# An antibody Fv against a DapH/DapD/GlmU-related protein

We start with an antibody Fv whose two chains rest on loops of a DapH/DapD/GlmU-related protein from an uncultured Eubacterium species. Every structure and binding effect here is computed, not measured.

The target: MLPHGIKGVHISKNAVIGKGCTIFHHCTIGSNTFGDSKHTGSPIIGDNVFIGAGAIIIGGIRIGDNVRIGAGCIVSDDIPDNATVVMPKPVVIEHSSYRCNKYKLIK

The starting design: VH: QVQLQQSGAELVRPGTSVKISCKASGYDFTRYYMGWVKQRPGHGLEWIGDIRIVDGYTNYNEKFKGKATLTADTSSSTAYMQLSSLTSEDSAVYFCATYRTTIKYWGQGTTLTVSS VL: DIQMTQSSSSFSVSLGDRTTITCKASEDVSKFLAWFQQKPGNAPRLLISGANFLQTGVPSRFSGSGSGKDYTLSITSLQTEDVATYYCQQSKSSVFTFGGGTKLEIK

Co-folded model of the target and the binder:
Amino acid sequence: MLPHGIKGVHISKNAVIGKGCTIFHHCTIGSNTFGDSKHTGSPIIGDNVFIGAGAIIIGGIRIGDNVRIGAGCIVSDDIPDNATVVMPKPVVIEHSSYRCNKYKLIK
Amino acid sequence: QVQLQQSGAELVRPGTSVKISCKASGYDFTRYYMGWVKQRPGHGLEWIGDIRIVDGYTNYNEKFKGKATLTADTSSSTAYMQLSSLTSEDSAVYFCATYRTTIKYWGQGTTLTVSS
Amino acid sequence: DIQMTQSSSSFSVSLGDRTTITCKASEDVSKFLAWFQQKPGNAPRLLISGANFLQTGVPSRFSGSGSGKDYTLSITSLQTEDVATYYCQQSKSSVFTFGGGTKLEIK
């Protein structure tokens, strides 16, 4: 399933994607071709996997069934069945005074 | 209706080789791994290795490296395991199993008896 | 290799009772843990993957739990068809290993 079409989605030739998967825009499902790598090859992705926008799944890794991969996640190791992969929470730096956000062109 | 049909029982002499087949049907053979498992009475289950069918990449349990050779023929949807230099320790039931991530579908097993 | 230990080789259990089977890994297997049922003369059958993900067609009286090194298979309301040997199996490492098995018998 490609809810936003194939735009910005790259899937390597030897990647395997199971049934019922949902892949959002701007995802990369790519191979690792270095012969000395622990995860040489292309990803094998199980059934019913949700792949959020901008996620990157790289190498000869195994993604389990019923997995959710959050938007923007970079996945380069195996994921067990029935797991959710998320990014770390962002750091929020609060300020008590005005900070100027006007763009300054750098020459 | 995933089905894995293994070749029949084998009775062989020590020092010989044997090739066990596992014919797959009911799914896209190239989208799965094919693994092999040994079972002896009193010794439980031992994973021998697997082959990634899409590109032929093999991964072996070090214990079986040199003993087992895993191959596949995509045109016939059949995986093979060859066992060499057979001894009585190789007498067991051998299963093929297909999976993407977790061992899921199994063949019926092939009984190998190595007898002098 | 990651050693998988099932501390009990057999249990005798009454019909309708609840039972638990435990499995301990020598290292953290991070829920890369499966449970199989095997009856004499048959191949193993996958019951649970990802430590707690119940497979399609497996009765809801089966459940799995655990994390890290310690995992449990639970069977509520034991039925006659549940008489079998149960194996845990890890897929965390590149070399899969099984527990020694636990045989359930009817009192």

Numbering runs sequentially along each chain, without an antibody scheme. At the centre, VH Y33 lies against target I44 and R62, VH D50 forms a salt bridge with that arginine, and VH R100 reaches past target I44 to D47. To one side, VL F32, S49, N52 and F53 cover the target's D78 to N82 loop. This is our first parent sequence, and only a trial that improves on the parent replaces it.

## Trial 1: VH R100K + VL F53K

With VH R100K + VL F53K, predicted affinity falls sharply. The arginine pairs with target D47 in the parent, and the phenylalanine covers target N66, D81 and N82. The variant cannot be placed reliably, so we cannot say what either lysine does.

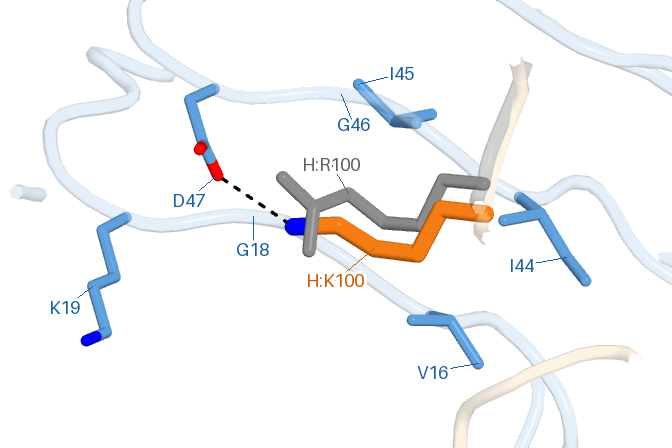
VH R100K near target I44 and D47, with the old side chain gray, the new one orange and target residues blue. The close-ups each come from a single predicted structure, whose polar contacts are dashed; some don't hold up in repeat predictions, and the text doesn't count them.

## Trial 2: VH Y99F

VH Y99F leaves predicted binding essentially unchanged. Either ring only grazes target R62, so the hydroxyl seems dispensable. We keep the parent sequence.

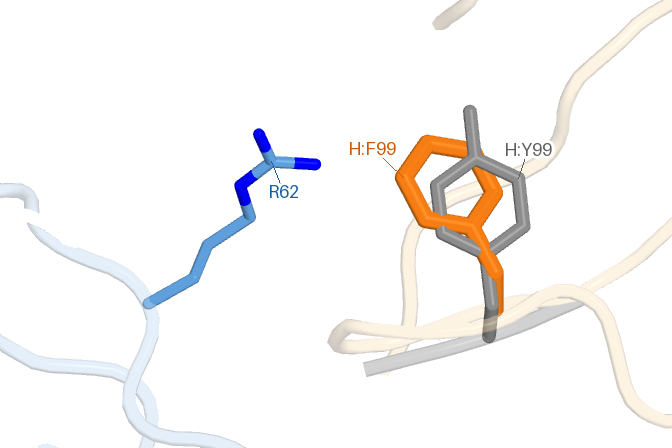
VH Y99F beside target R62.

## Trial 3: VH R31L + VL S30A + VL F96V

VH R31L + VL S30A + VL F96V is predicted to be harmless. Leucine still meets target V16, alanine still brushes target P80, and valine gives up a marginal contact with target R62. VH R52 also lets go of target T40 and I44, apparently at little cost.

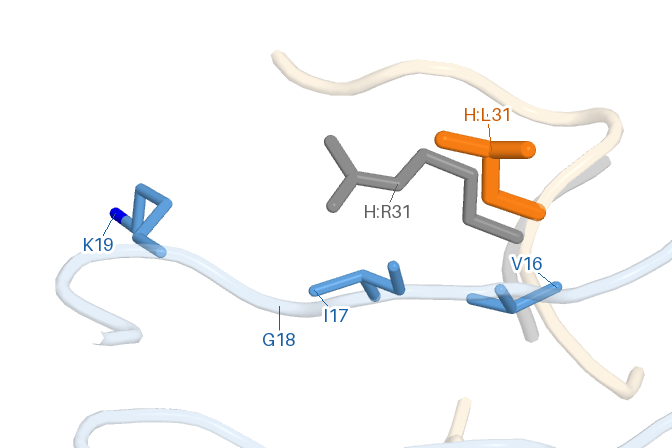
VH R31L near target V16.

## Trial 4: VH Y33F + VL F53Y + VL F96L

We expect VH Y33F + VL F53Y + VL F96L neither to help nor to hurt. VH F33 keeps target I44 but loses R62, as does the leucine its faint R62 contact, while VL Y53 adds target D65. VH R52 again disengages. Gains and losses may cancel.

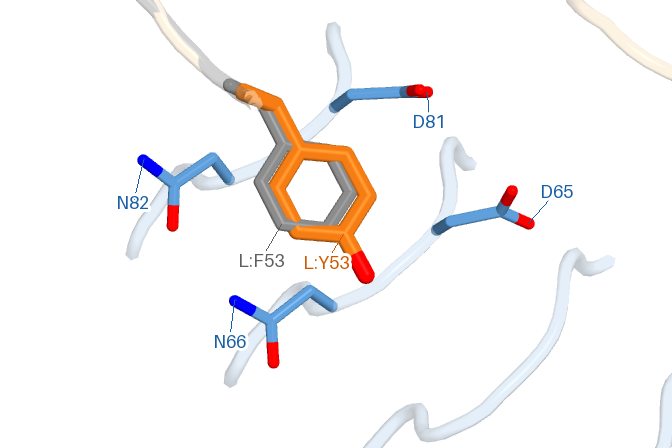
VL F53Y among target D65, N66, D81 and N82.

## Trial 5: VH R52S + VH R100K + VH T102Y

VH R52S + VH R100K + VH T102Y underperforms badly in silico. It replaces arginines that engage target T40, I44 and D47, and adds bulk at a position near target D81. No dependable arrangement emerges, leaving the cause unresolved.

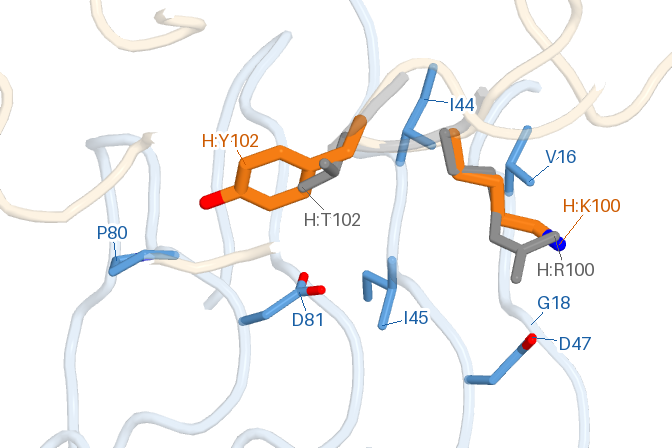
VH R100K + VH T102Y with target I44, D47 and D81.

## Trial 6: VH D50E + VH Y57F + VH Y99L

Predicted binding is improved by VH D50E + VH Y57F + VH Y99L, and all three enter the parent sequence. Locally, little changes: glutamate keeps the bridge to target R62, leucine skims that residue, and neither ring at VH 57 has a stable partner.

Nearby, however, VH R100 gains a backbone hydrogen bond to target R62, and VH K104 a bridge to target D65. Perhaps CDR-H3 settles better, though we cannot credit any single substitution.

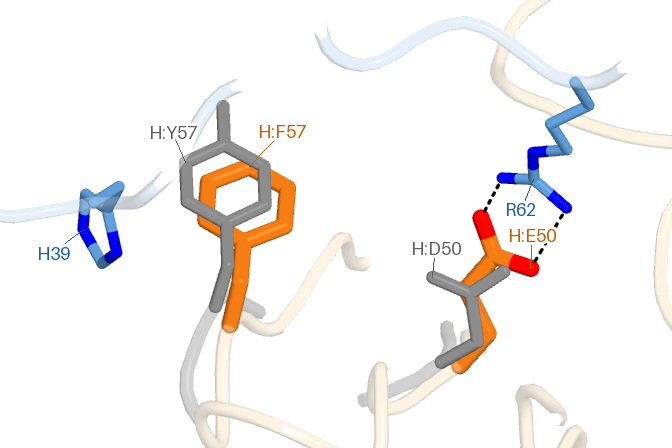
VH D50E + VH Y57F with target H39 and R62.

## Trial 7: VL G50H + VL F53L

VL G50H + VL F53L makes little difference to predicted affinity. Histidine reaches target P80 and D81, where glycine offered almost nothing, and leucine trades target N66 for D81. VH loses contacts with target I44, G64 and D65, possibly offsetting the added packing.

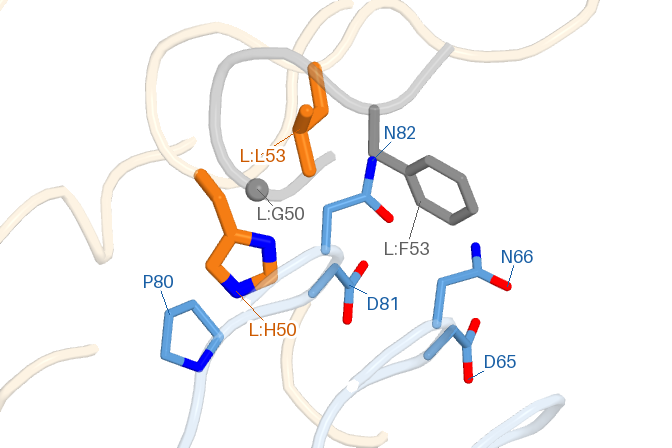
VL G50H + VL F53L near target P80, D81 and N82.

## Trial 8: VH K104L

VH K104L is predicted to be harmless. The salt bridge to target D65 disappears and leucine finds no lasting replacement, so that bridge seems to contribute little in this parent.

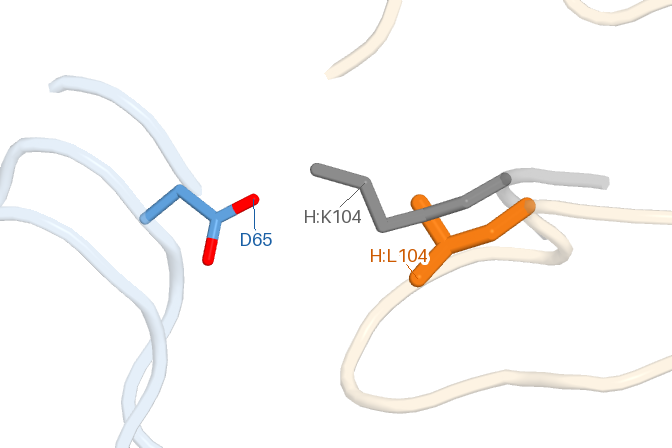
VH K104L beside target D65.

## Trial 9: VH R100K + VL F32W + VL G50Q

Predicted binding holds steady with VH R100K + VL F32W + VL G50Q. Lysine loses target D47 but keeps the arginine's packing, backbone bond and bridge to target D65. Tryptophan covers target D78 to P80 as phenylalanine did, and glutamine meets target P80. So lysine can be tolerated at VH 100, at least in this company.

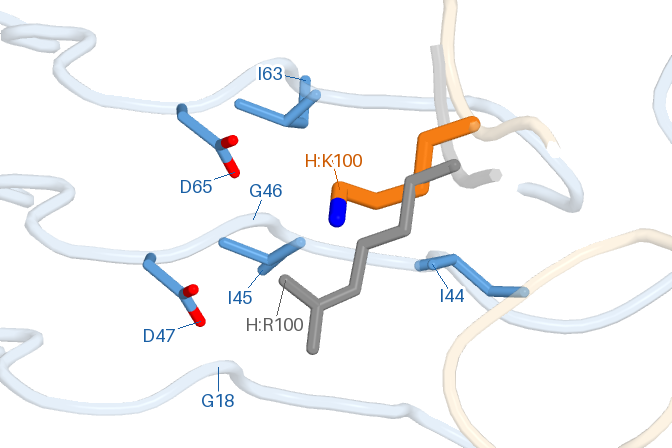
VH R100K near target I44, D47 and D65.

## Trial 10: VH R31N

With VH R31N, predicted affinity rises, and we carry it forward. This time the credit belongs to one substitution, yet the contacts do not explain it: arginine and the smaller, neutral asparagine both rest on target V16.

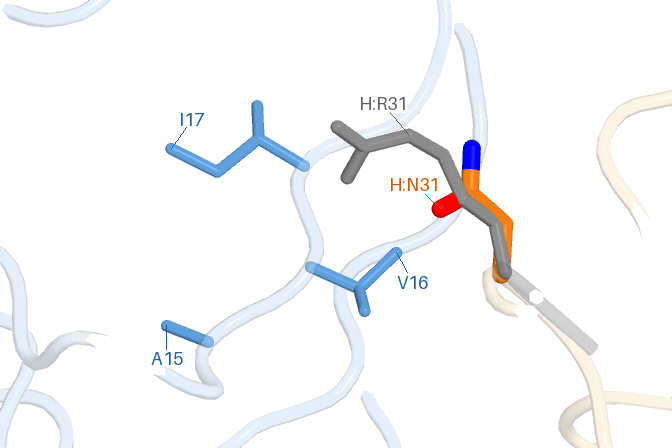
VH R31N beside target A15, V16 and I17.

## Trial 11: VL G50K

VL G50K is expected to hurt greatly. Where glycine only brushed target D81, lysine hydrogen-bonds to the backbone of target N82, but VH loses contacts with target N14, G64 and D65. Histidine and glutamine were tolerated here in combinations, with some of the same losses, so lysine's charge or reach may matter more than the loss of glycine.

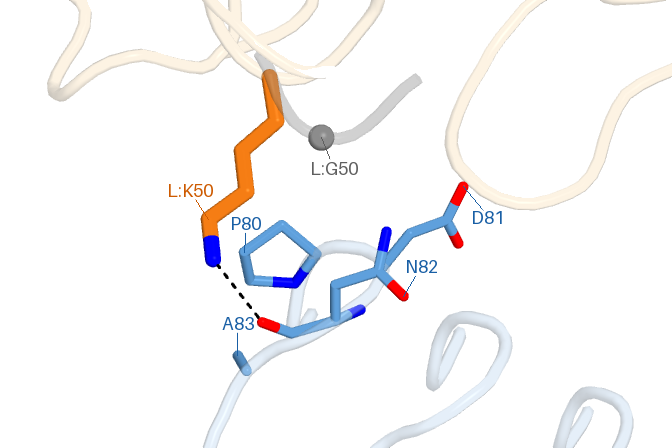
VL G50K near target P80, D81 and N82.

## Trial 12: VH R100Y + VL N52M

Predicted binding is much reduced by VH R100Y + VL N52M. Tyrosine retains the backbone bond to target R62, but gives up packing on target I44 and G46 and bridges to target D47 and D65. Methionine loses the hydrogen bond to target N82. Either loss of polar pairing could be responsible.

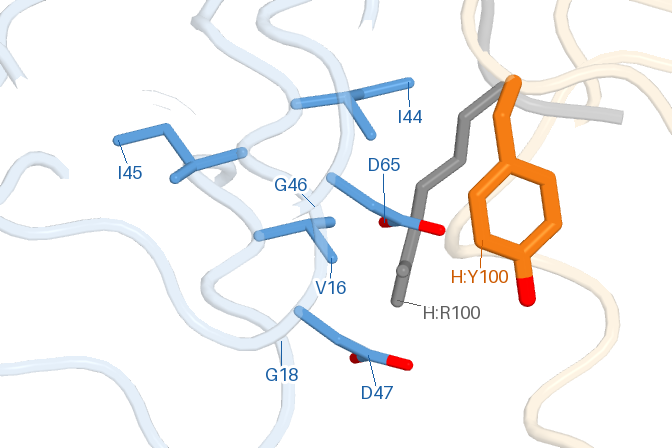
VH R100Y among target I44, G46, D47 and D65.

## Trial 13: VH E50D + VH T101V

VH E50D + VH T101V outperforms the parent sequence in silico and takes its place. Aspartate returns, still paired with target R62. Valine drops threonine's hydrogen bond to target D81 and packs along target R62, G64 and now I63. VH T102 takes over that hydrogen bond, and VH K104 adds a bridge to target D47.

A methyl in place of a hydroxyl may seat the loop more snugly, but the two substitutions are not tested apart.

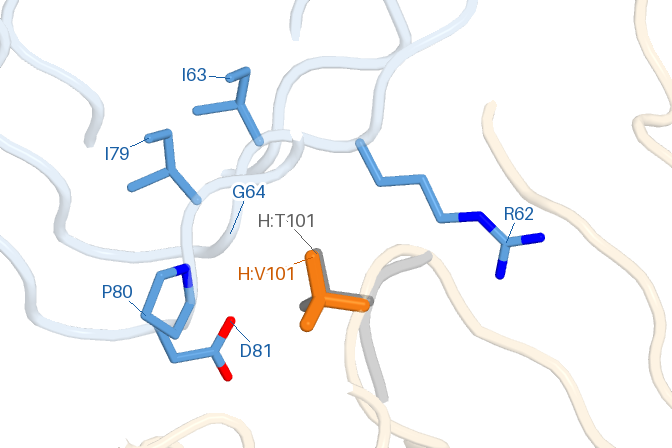
VH T101V with target R62, I63, G64 and D81.

## Trial 14: VH R100K + VH T102K + VL F96E

VH R100K + VH T102K + VL F96E is predicted to be harmful. New salt bridges do form, from VH K102 to target D65 and D81 and from VL E96 to target R62. But VH 100 loses both its bridges, and VH K104 loses target D65. The new charge pairs apparently do not repay what is displaced.

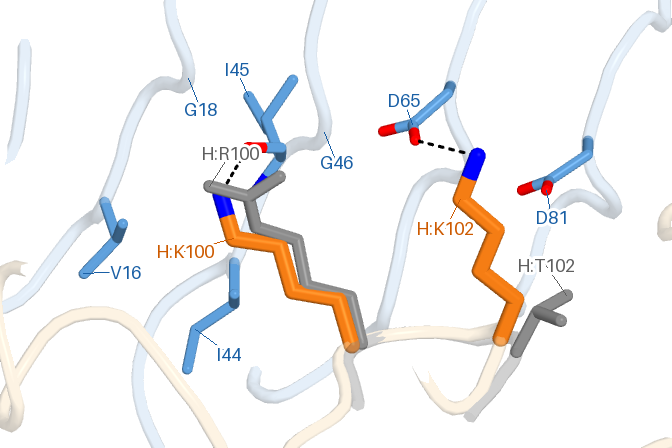
VH R100K + VH T102K near target I44, D65 and D81.

## Trial 15: VH R52K + VH K104L

Predicted affinity falls with VH R52K + VH K104L. Lysine stays on target I44 but moves its hydrogen bond from the backbone of target T40 to that of S42. Leucine abandons target D47 and D65. VH K104L was neutral earlier, but it then removed only the D65 bridge, so we cannot blame VH R52K alone.

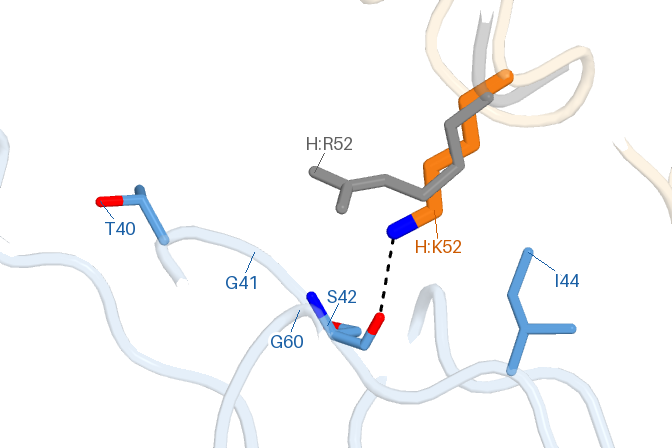
VH R52K near target T40, S42 and I44.

## Trial 16: VH Y33R + VH L99F + VL S49D

VH Y33R + VH L99F + VL S49D underperforms by a wide margin in silico. Arginine loses tyrosine's packing and brings positive charge near target R62, whose bridge to VH D50 breaks. Aspartate replaces a hydrogen bond to target D81 with a like charge. Repulsion is plausible at both sites, while phenylalanine just skims target R62, as leucine did.

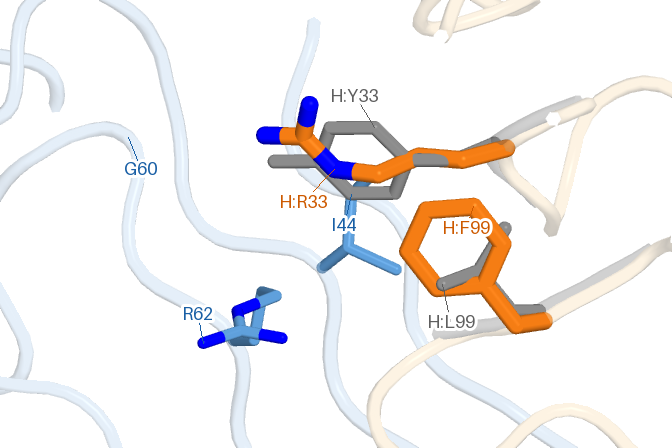
VH Y33R + VH L99F with target I44, G60 and R62.

## Trial 17: VH T102S

After VH T102S, predicted binding is about the same. Serine's hydroxyl preserves the bond to target D81, although VH V101 slips off target I63. Threonine stays.

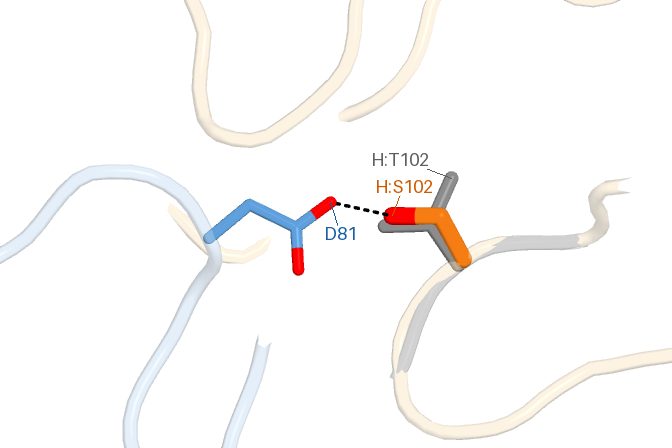
VH T102S beside target D81.

## VH R31N + VH Y57F + VH Y99L + VH T101V

Our best design comes from trial 13. It carries these four net substitutions, and its predicted binding is greatly improved over the start, with a confidently modelled interface.

Its sequence: VH: QVQLQQSGAELVRPGTSVKISCKASGYDFTNYYMGWVKQRPGHGLEWIGDIRIVDGFTNYNEKFKGKATLTADTSSSTAYMQLSSLTSEDSAVYFCATLRVTIKYWGQGTTLTVSS VL: DIQMTQSSSSFSVSLGDRTTITCKASEDVSKFLAWFQQKPGNAPRLLISGANFLQTGVPSRFSGSGSGKDYTLSITSLQTEDVATYYCQQSKSSVFTFGGGTKLEIK

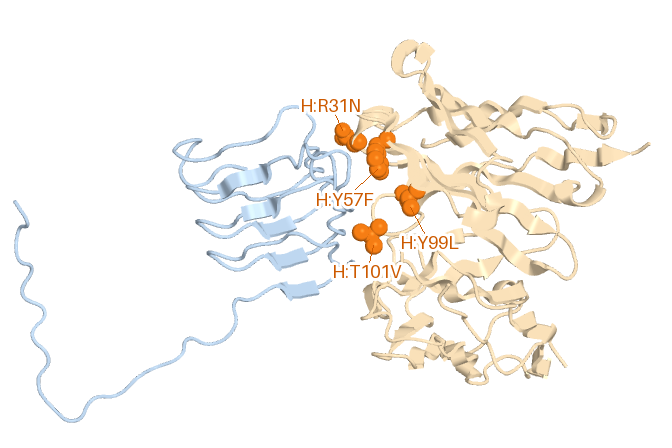
The final complex, with the target pale blue, the binder pale orange and side chains that differ from the start as orange spheres.

## What this target wants

The predictions favor an acid at VH 50 and an aromatic ring at VH 33 around target R62 and I44. Arginine is the safest choice at VH 100, where it spans target D47 and D65 with support from VH K104. The favored CDR-H3 also has valine at VH 101 along target R62 to G64, and a small hydroxyl at VH 102 for target D81.

Toward the edges, they favor asparagine at VH 31, and the best design rests VH R52 and F57 on target T40. On the other side, it keeps an aromatic at VL 32 and neutral hydrogen-bonding groups at VL 49 and 52 for target D81 and N82.

The predictions argue against lysine at VL 50 and, from combined substitutions only, against tyrosine at VH 100 or like charges beside target R62 and D81. An added salt bridge is no guarantee of higher predicted affinity, so we should always check which contacts it displaces.